# Reshaping a nanobody's interface with a bacterial toxin

The nanobody covers a patch of a bacterial toxin where a helix and several strands present hydrophobic side chains, bordered by loops with exposed backbone groups. All structures and outcomes here are computed predictions, with no assay behind them.

Target sequence: MNFEYDENKSQFNKAKHGIDFEEAQKLFFDCDGAVYPTQYTDEERLFATGLIDAKLYTAIITLRGDKVKIISIHRARKQEIELHERLKDANDKSK

Starting nanobody: QVQLVESGGGLVQPGRSLRLSCAASGYISSLSLLAWYRQAPGKQRELVASILGSTVTNYADSVKGRFTISRDNGKNTVYLQMNSLKPEDTAVYYCNVAIEDYWGQGTQVTVSS

Predicted complex (target, then binder):
């Protein structure tokens, strides 16, 4: 397992968004998932978008050497869905 | 079950370049964290570079500016471009799929004058 996270934040995320960081790891097995940088990172935070149980989620993560730190996860919002679909289309055309 | 095959190692003079390849057989998610490690005789294995997706990279301080990791999603292959090679870069280089803990058998890189 190459994930790390704060267990207290994981439980807070479950209470707030209905998903903890153990379940969030499923996002990283989505073959159409996408990752991109965000503009307001003091820690190089990234958005990762992908499906969990047929629903699109956005995780906020940091790459830490050979580990992924999960900071939060929520259902993908409209702008995140739109970017995810553009990135998926670009990957399909690069074939 | 994913199998990983590294290639591209060899004997080179200091200051020269090599490009390592790691080809994967089987499914690797577009969000898998892929990494190159190296291990010199009598030393601990160390992380050289990692890539998440196709663009998010991390490098060991000792190789920053000289090495570049990249990924070709269409060919299921990860690369390590190694420029300005030094004798200290001599090691067996291993490819790793970090989430699934898959490893290749390694490729030898020897930098010698």

Numbering is sequential along each chain and follows no antibody scheme. At the start, the binder's CDR1 loop lies against target residues L27 to V35, CDR2 covers target V35, L46 and L63, and framework residues meet target G65 and D66. Each round makes replacements in the best binder so far, called the working design, and compares the result with it.

## Round 1: L31F

L31F in CDR1 is far inferior by the score. The leucine nestles among target L27, F28, G33, A34 and V35, whereas the phenylalanine variant cannot be placed reliably. Both side chains are hydrophobic, so the ring's size or shape is the likely difficulty. The working design keeps L31.

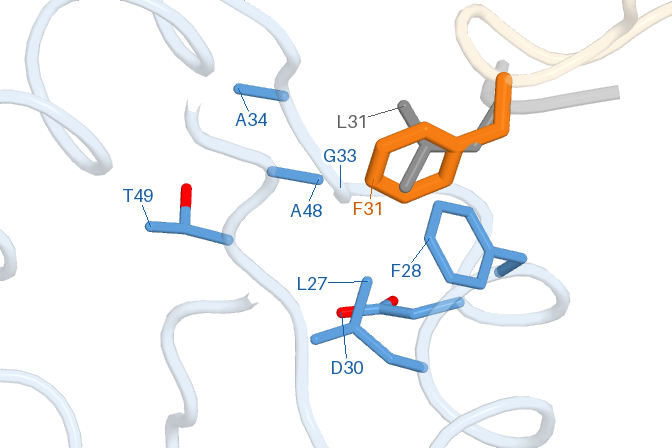
L31F near target L27, F28 and A34, with the old side chain gray, the new one orange and target residues blue. In every panel, a dashed line is a polar contact in that particular model; some don't hold up in repeat predictions, and the text doesn't count them.

## Round 2: V56M and I99S

Together, V56M in CDR2 and I99S in CDR3 are superior by the score, and both are carried forward. The valine touches target V35, L46 and L63; the longer methionine gives up V35 but adds E44, R45 and T62. The serine loses the isoleucine's contact with target F29 and only grazes M1 and N2.

Elsewhere, binder Y27 gains a hydrogen bond to target N91, and binder L52 trades target V35 for I61. Neither replacement can be credited alone.

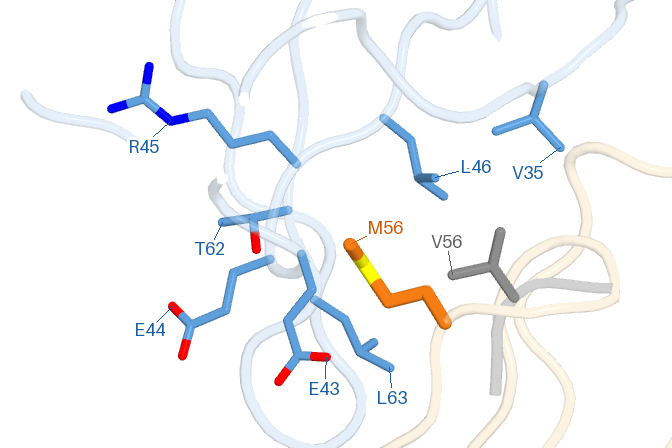
V56M with target V35, E44, R45, L46, T62 and L63.

## Round 3: L52S and S99P

Combining L52S in CDR2 with S99P gives a far inferior score and no dependable binding arrangement. Binder L52 normally rests on target L46 and I61, while S99 makes little contact. Serine removes hydrophobic surface and proline restricts the backbone, so either could be responsible. Neither is kept.

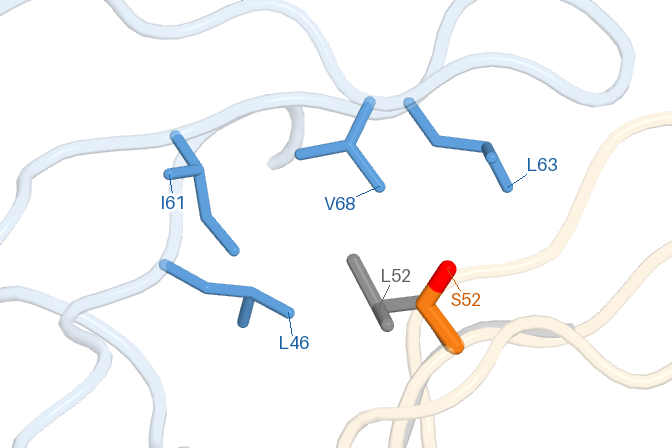
L52S, overlaid on the earlier design's pose, with target L46, I61 and L63.

## Round 4: S29K and S30Q

The CDR1 pair S29K and S30Q is superior by the score and enters the working design. Binder S29 by now only brushes the target, but lysine hydrogen-bonds to the backbone of target F28 and lies against C31. At binder position 30, a hydrogen bond to the target's G33 backbone gives way to packing against N91.

Longer reach may help, apparently outweighing the loss of binder Y27's hydrogen bonds to target C31 and N91, and of binder L52's contact with target I61.

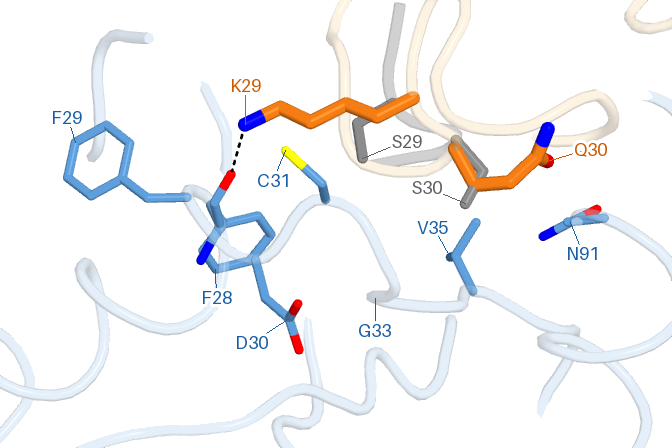
S29K and S30Q with target F28, C31, G33 and N91.

## Round 5: L33F and S99H

With L33F in CDR1 and S99H, the design is far inferior by the score, and both are dropped. Binder L33 fits against target L63, D66 and K67, but the variant has no convincing placement. A rigid ring may crowd that site, although the histidine could also contribute.

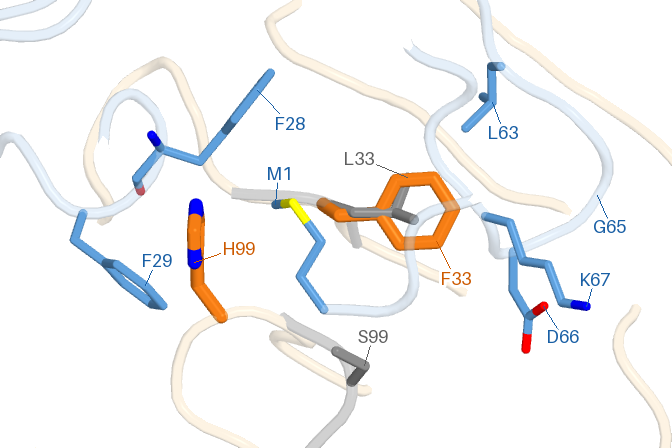
L33F and S99H with target M1, L63, D66 and K67.

## Round 6: S50R

S50R in CDR2 proves far inferior by the score. The serine hydrogen-bonds to the backbone of target G65; with arginine, the modelled complex becomes uncertain. A short hydroxyl-bearing side chain probably suits this close approach, where arginine would need much more room. S50 stays.

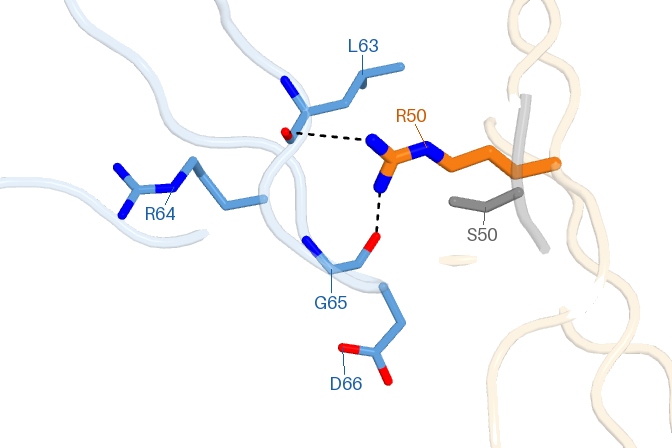
S50R with target L63, R64, G65 and D66.

## Round 7: L33M and S50D

Pairing L33M with S50D yields a far inferior score, leaving the working design unchanged. No reliable arrangement replaces the leucine's packing and the serine's bond to target G65. Aspartate may be repelled by target D66, though this round cannot separate its effect from the methionine's.

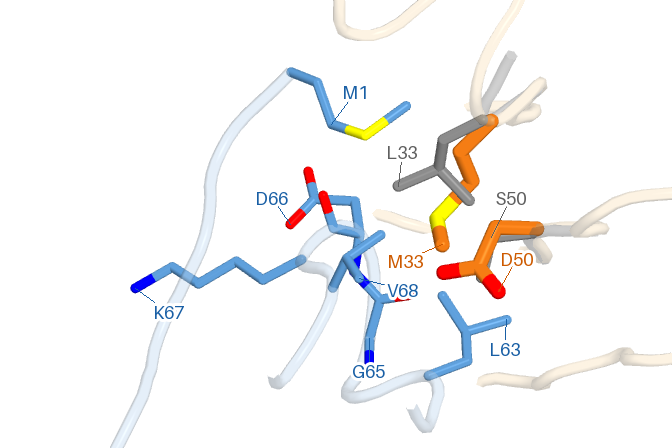
L33M and S50D, overlaid on the earlier design's pose, with target L63, G65, D66 and K67.

## Round 8: S32W and S50Q

S32W in CDR1 and S50Q together are far inferior by the score and are discarded. Binder S32 only skims target M1, while S50 bonds to target G65, and the variant's position is unresolved. Glutamine may be too long for the G65 site even without a charge, or tryptophan's bulk may interfere.

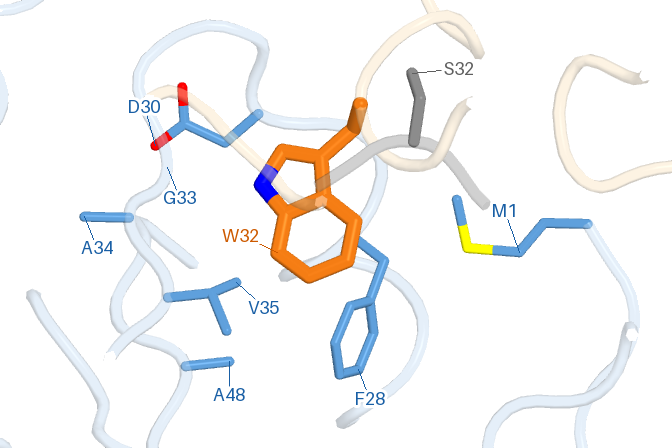
S32W with target M1, F28, G33 and V35.

## Round 9: L31I and L52R

The variant carrying L31I and L52R is far inferior by the score. Binder L31 touches target L27, F28, G33 and V35, and binder L52 touches L46, but the variant has no trustworthy fit. Altered branching or a charge on hydrophobic surface could explain this. Both leucines remain.

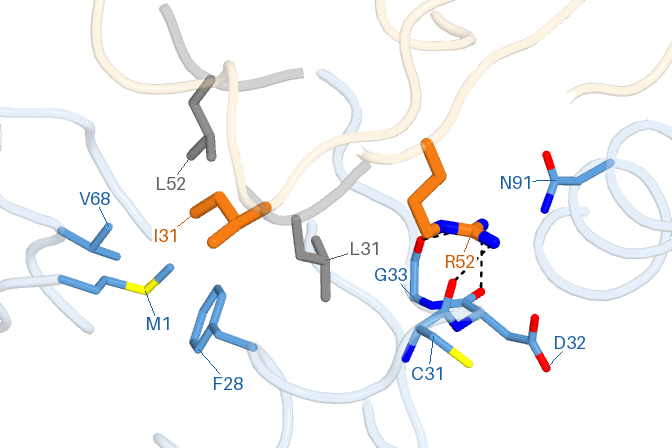
L31I and L52R with target F28, C31, G33 and V68.

## Round 10: M56F and T57S

M56F and T57S, both in CDR2, give a superior score and are adopted. The phenylalanine keeps target L46 but exchanges the methionine's other partners for V35, Y36 and P37, a plausible bed for an aromatic ring. Binder position 57 hardly meets target L63 before or after.

Binder L52 also shifts from target L46 to V35 and L63, while binder L33 and N58 lose their packing against L63. The gain could come from either replacement.

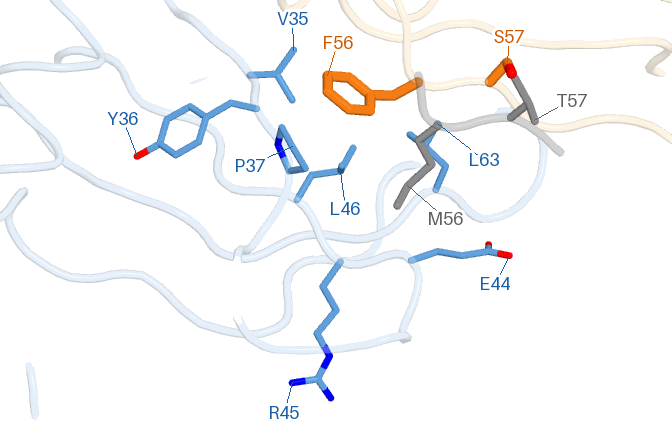
M56F and T57S with target V35, Y36, P37, L46 and L63.

## Round 11: L52G and N58S

L52G with N58S in CDR2 is far inferior by the score, so neither is retained. The leucine covers target V35 and L63, while the asparagine makes only glancing contact with L63, R64 and G65. The variant cannot be positioned with confidence, plausibly because glycine offers no side chain to the hydrophobic strands, though N58S may contribute.

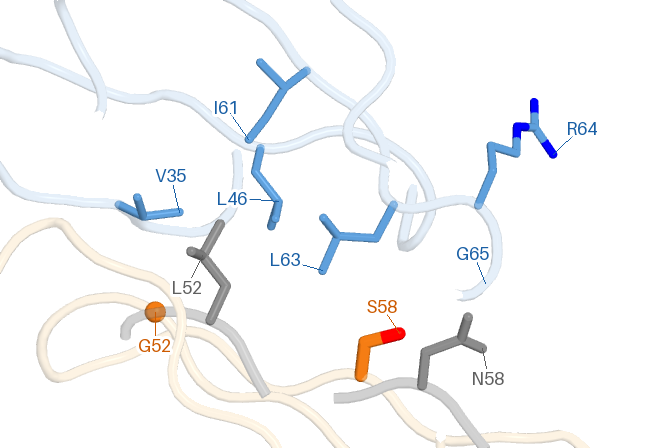
L52G and N58S with target V35, L63, R64 and G65.

## Round 12: F56V

F56V is about level by the score, and the working design keeps F56. Valine gives up target V35, Y36 and P37 but holds L46 and adds L63, which binder L33 also regains. This position seems to accept different hydrophobic shapes, a reason not to credit it alone for the gains in rounds 2 and 10.

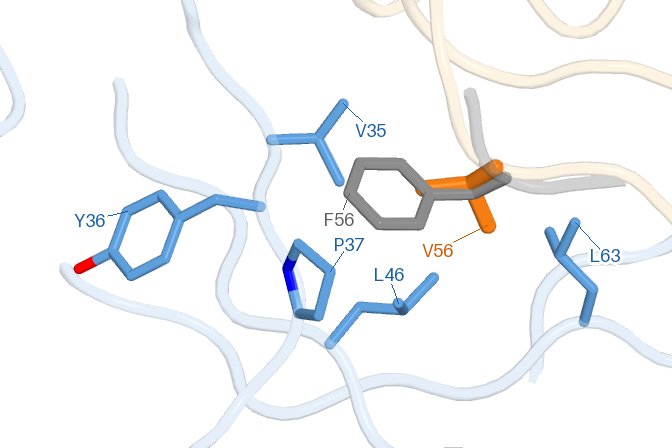
F56V with target V35, Y36, P37, L46 and L63.

## Round 13: L33M and L52V

L33M and L52V make the design inferior by the score and are set aside. Methionine keeps target D66 and trades K67 for L63, while valine touches target V35 and L63 just as leucine does. These similar contacts do not explain the decline.

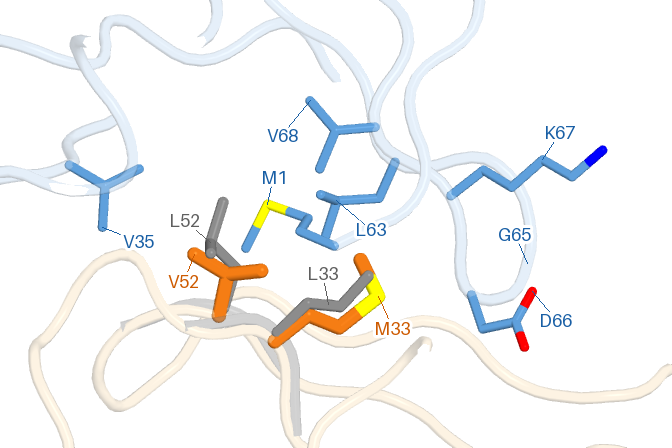
L33M and L52V with target V35, L63, D66 and K67.

## Round 14: K29S and S99G

K29S with S99G leaves the score essentially unchanged, and the working design stands. The lysine currently rests on target F29 and C31; serine keeps C31 and hydrogen-bonds to the D30 backbone. Glycine loses the packing and backbone hydrogen bond that binder S99 now has with target M1, but binder L33 picks up M1. These exchanges may roughly cancel.

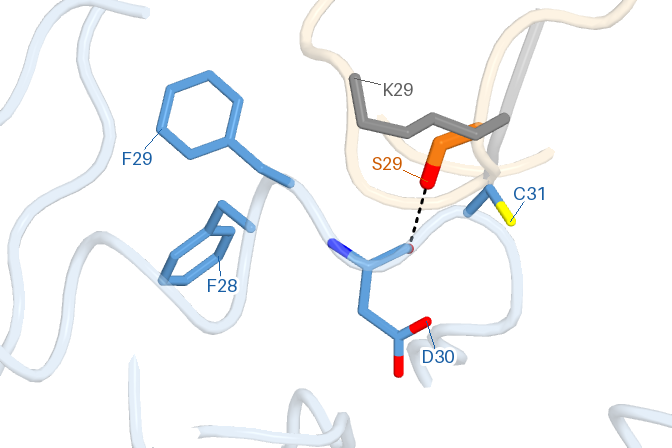
K29S with target F28, F29, D30 and C31.

## Round 15: L33I

L33I is superior by the score and joins the working design. Isoleucine preserves the leucine's contacts with target D66 and K67 and adds M1 and L63, while binder N58 regains its packing against L63. Since the two side chains are isomers, the benefit probably comes from shape, with branching nearer the backbone filling this site better.

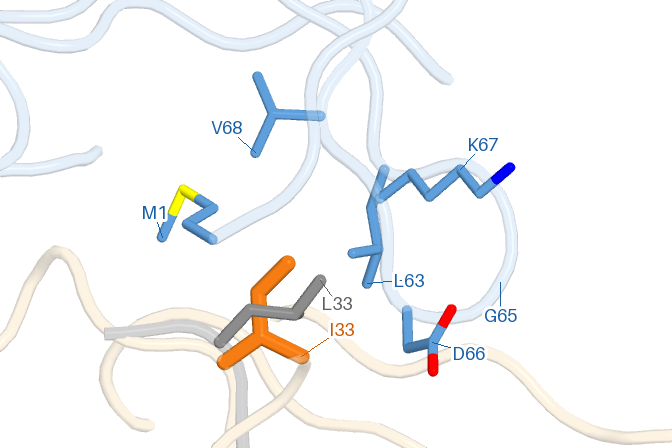
L33I with target M1, L63, D66 and K67.

## Round 16: L31F

L31F, now in a different background, is inferior by the score and is not kept. This time the ring is accommodated against target L27, F28, G33 and A34, gaining A48 but losing V35. The penalty is milder than in round 1, yet both results suggest that leucine better matches this patch.

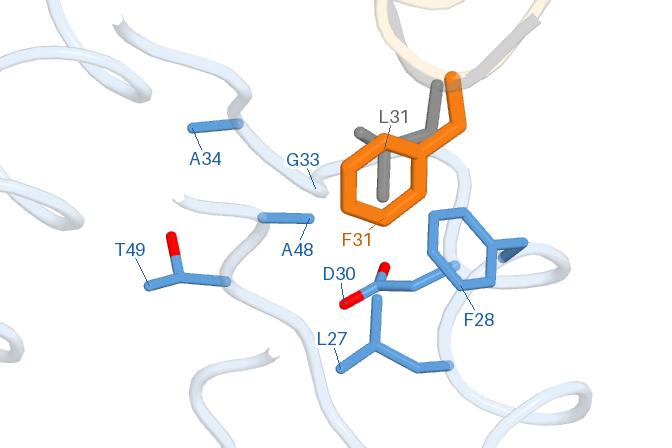
L31F with target L27, F28, G33, A34 and A48.

## What the target wants from a binder

The best design comes from round 15 and carries S29K, S30Q, L33I, V56F, T57S and I99S. It is far superior to the start by the score, and its interface is predicted with confidence.

Final nanobody: QVQLVESGGGLVQPGRSLRLSCAASGYIKQLSILAWYRQAPGKQRELVASILGSTFSNYADSVKGRFTISRDNGKNTVYLQMNSLKPEDTAVYYCNVASEDYWGQGTQVTVSS

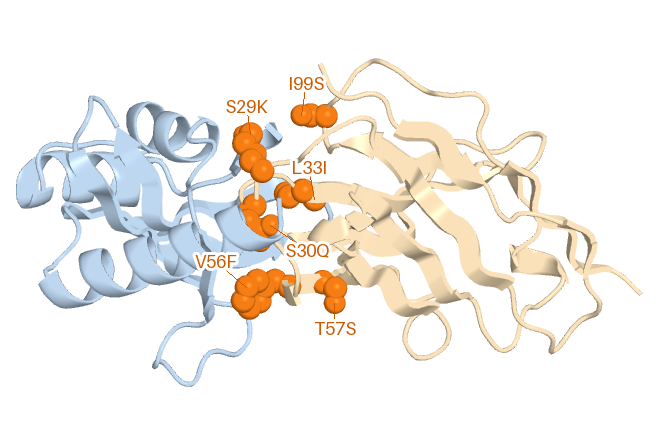
The final complex, with the target pale blue, the binder pale orange and side chains that differ from the start as orange spheres.

The predictions favor medium-sized aliphatic side chains at the core of the interface: binder L31 against target L27, F28 and V35, binder I33 among target M1, L63, D66 and K67, and binder L52 over target V35 and L63. The case for L52 is less direct, since it is only ever replaced alongside another residue. At the target's G65 and D66 loop, they favor the small, hydrogen-bonding binder S50, accompanied by the unchanged framework residues Y37 and L47.

There is more freedom elsewhere. Binder position 56 accepts phenylalanine or valine, position 99 tolerates small residues, and the long polar K29 and Q30 are favored as a pair, although the lysine appears dispensable. The predictions argue most directly against phenylalanine at binder position 31 and arginine at 50. Paired replacements also suggest avoiding other larger or charged residues at 50, phenylalanine or methionine at 33, and smaller or charged residues at 52.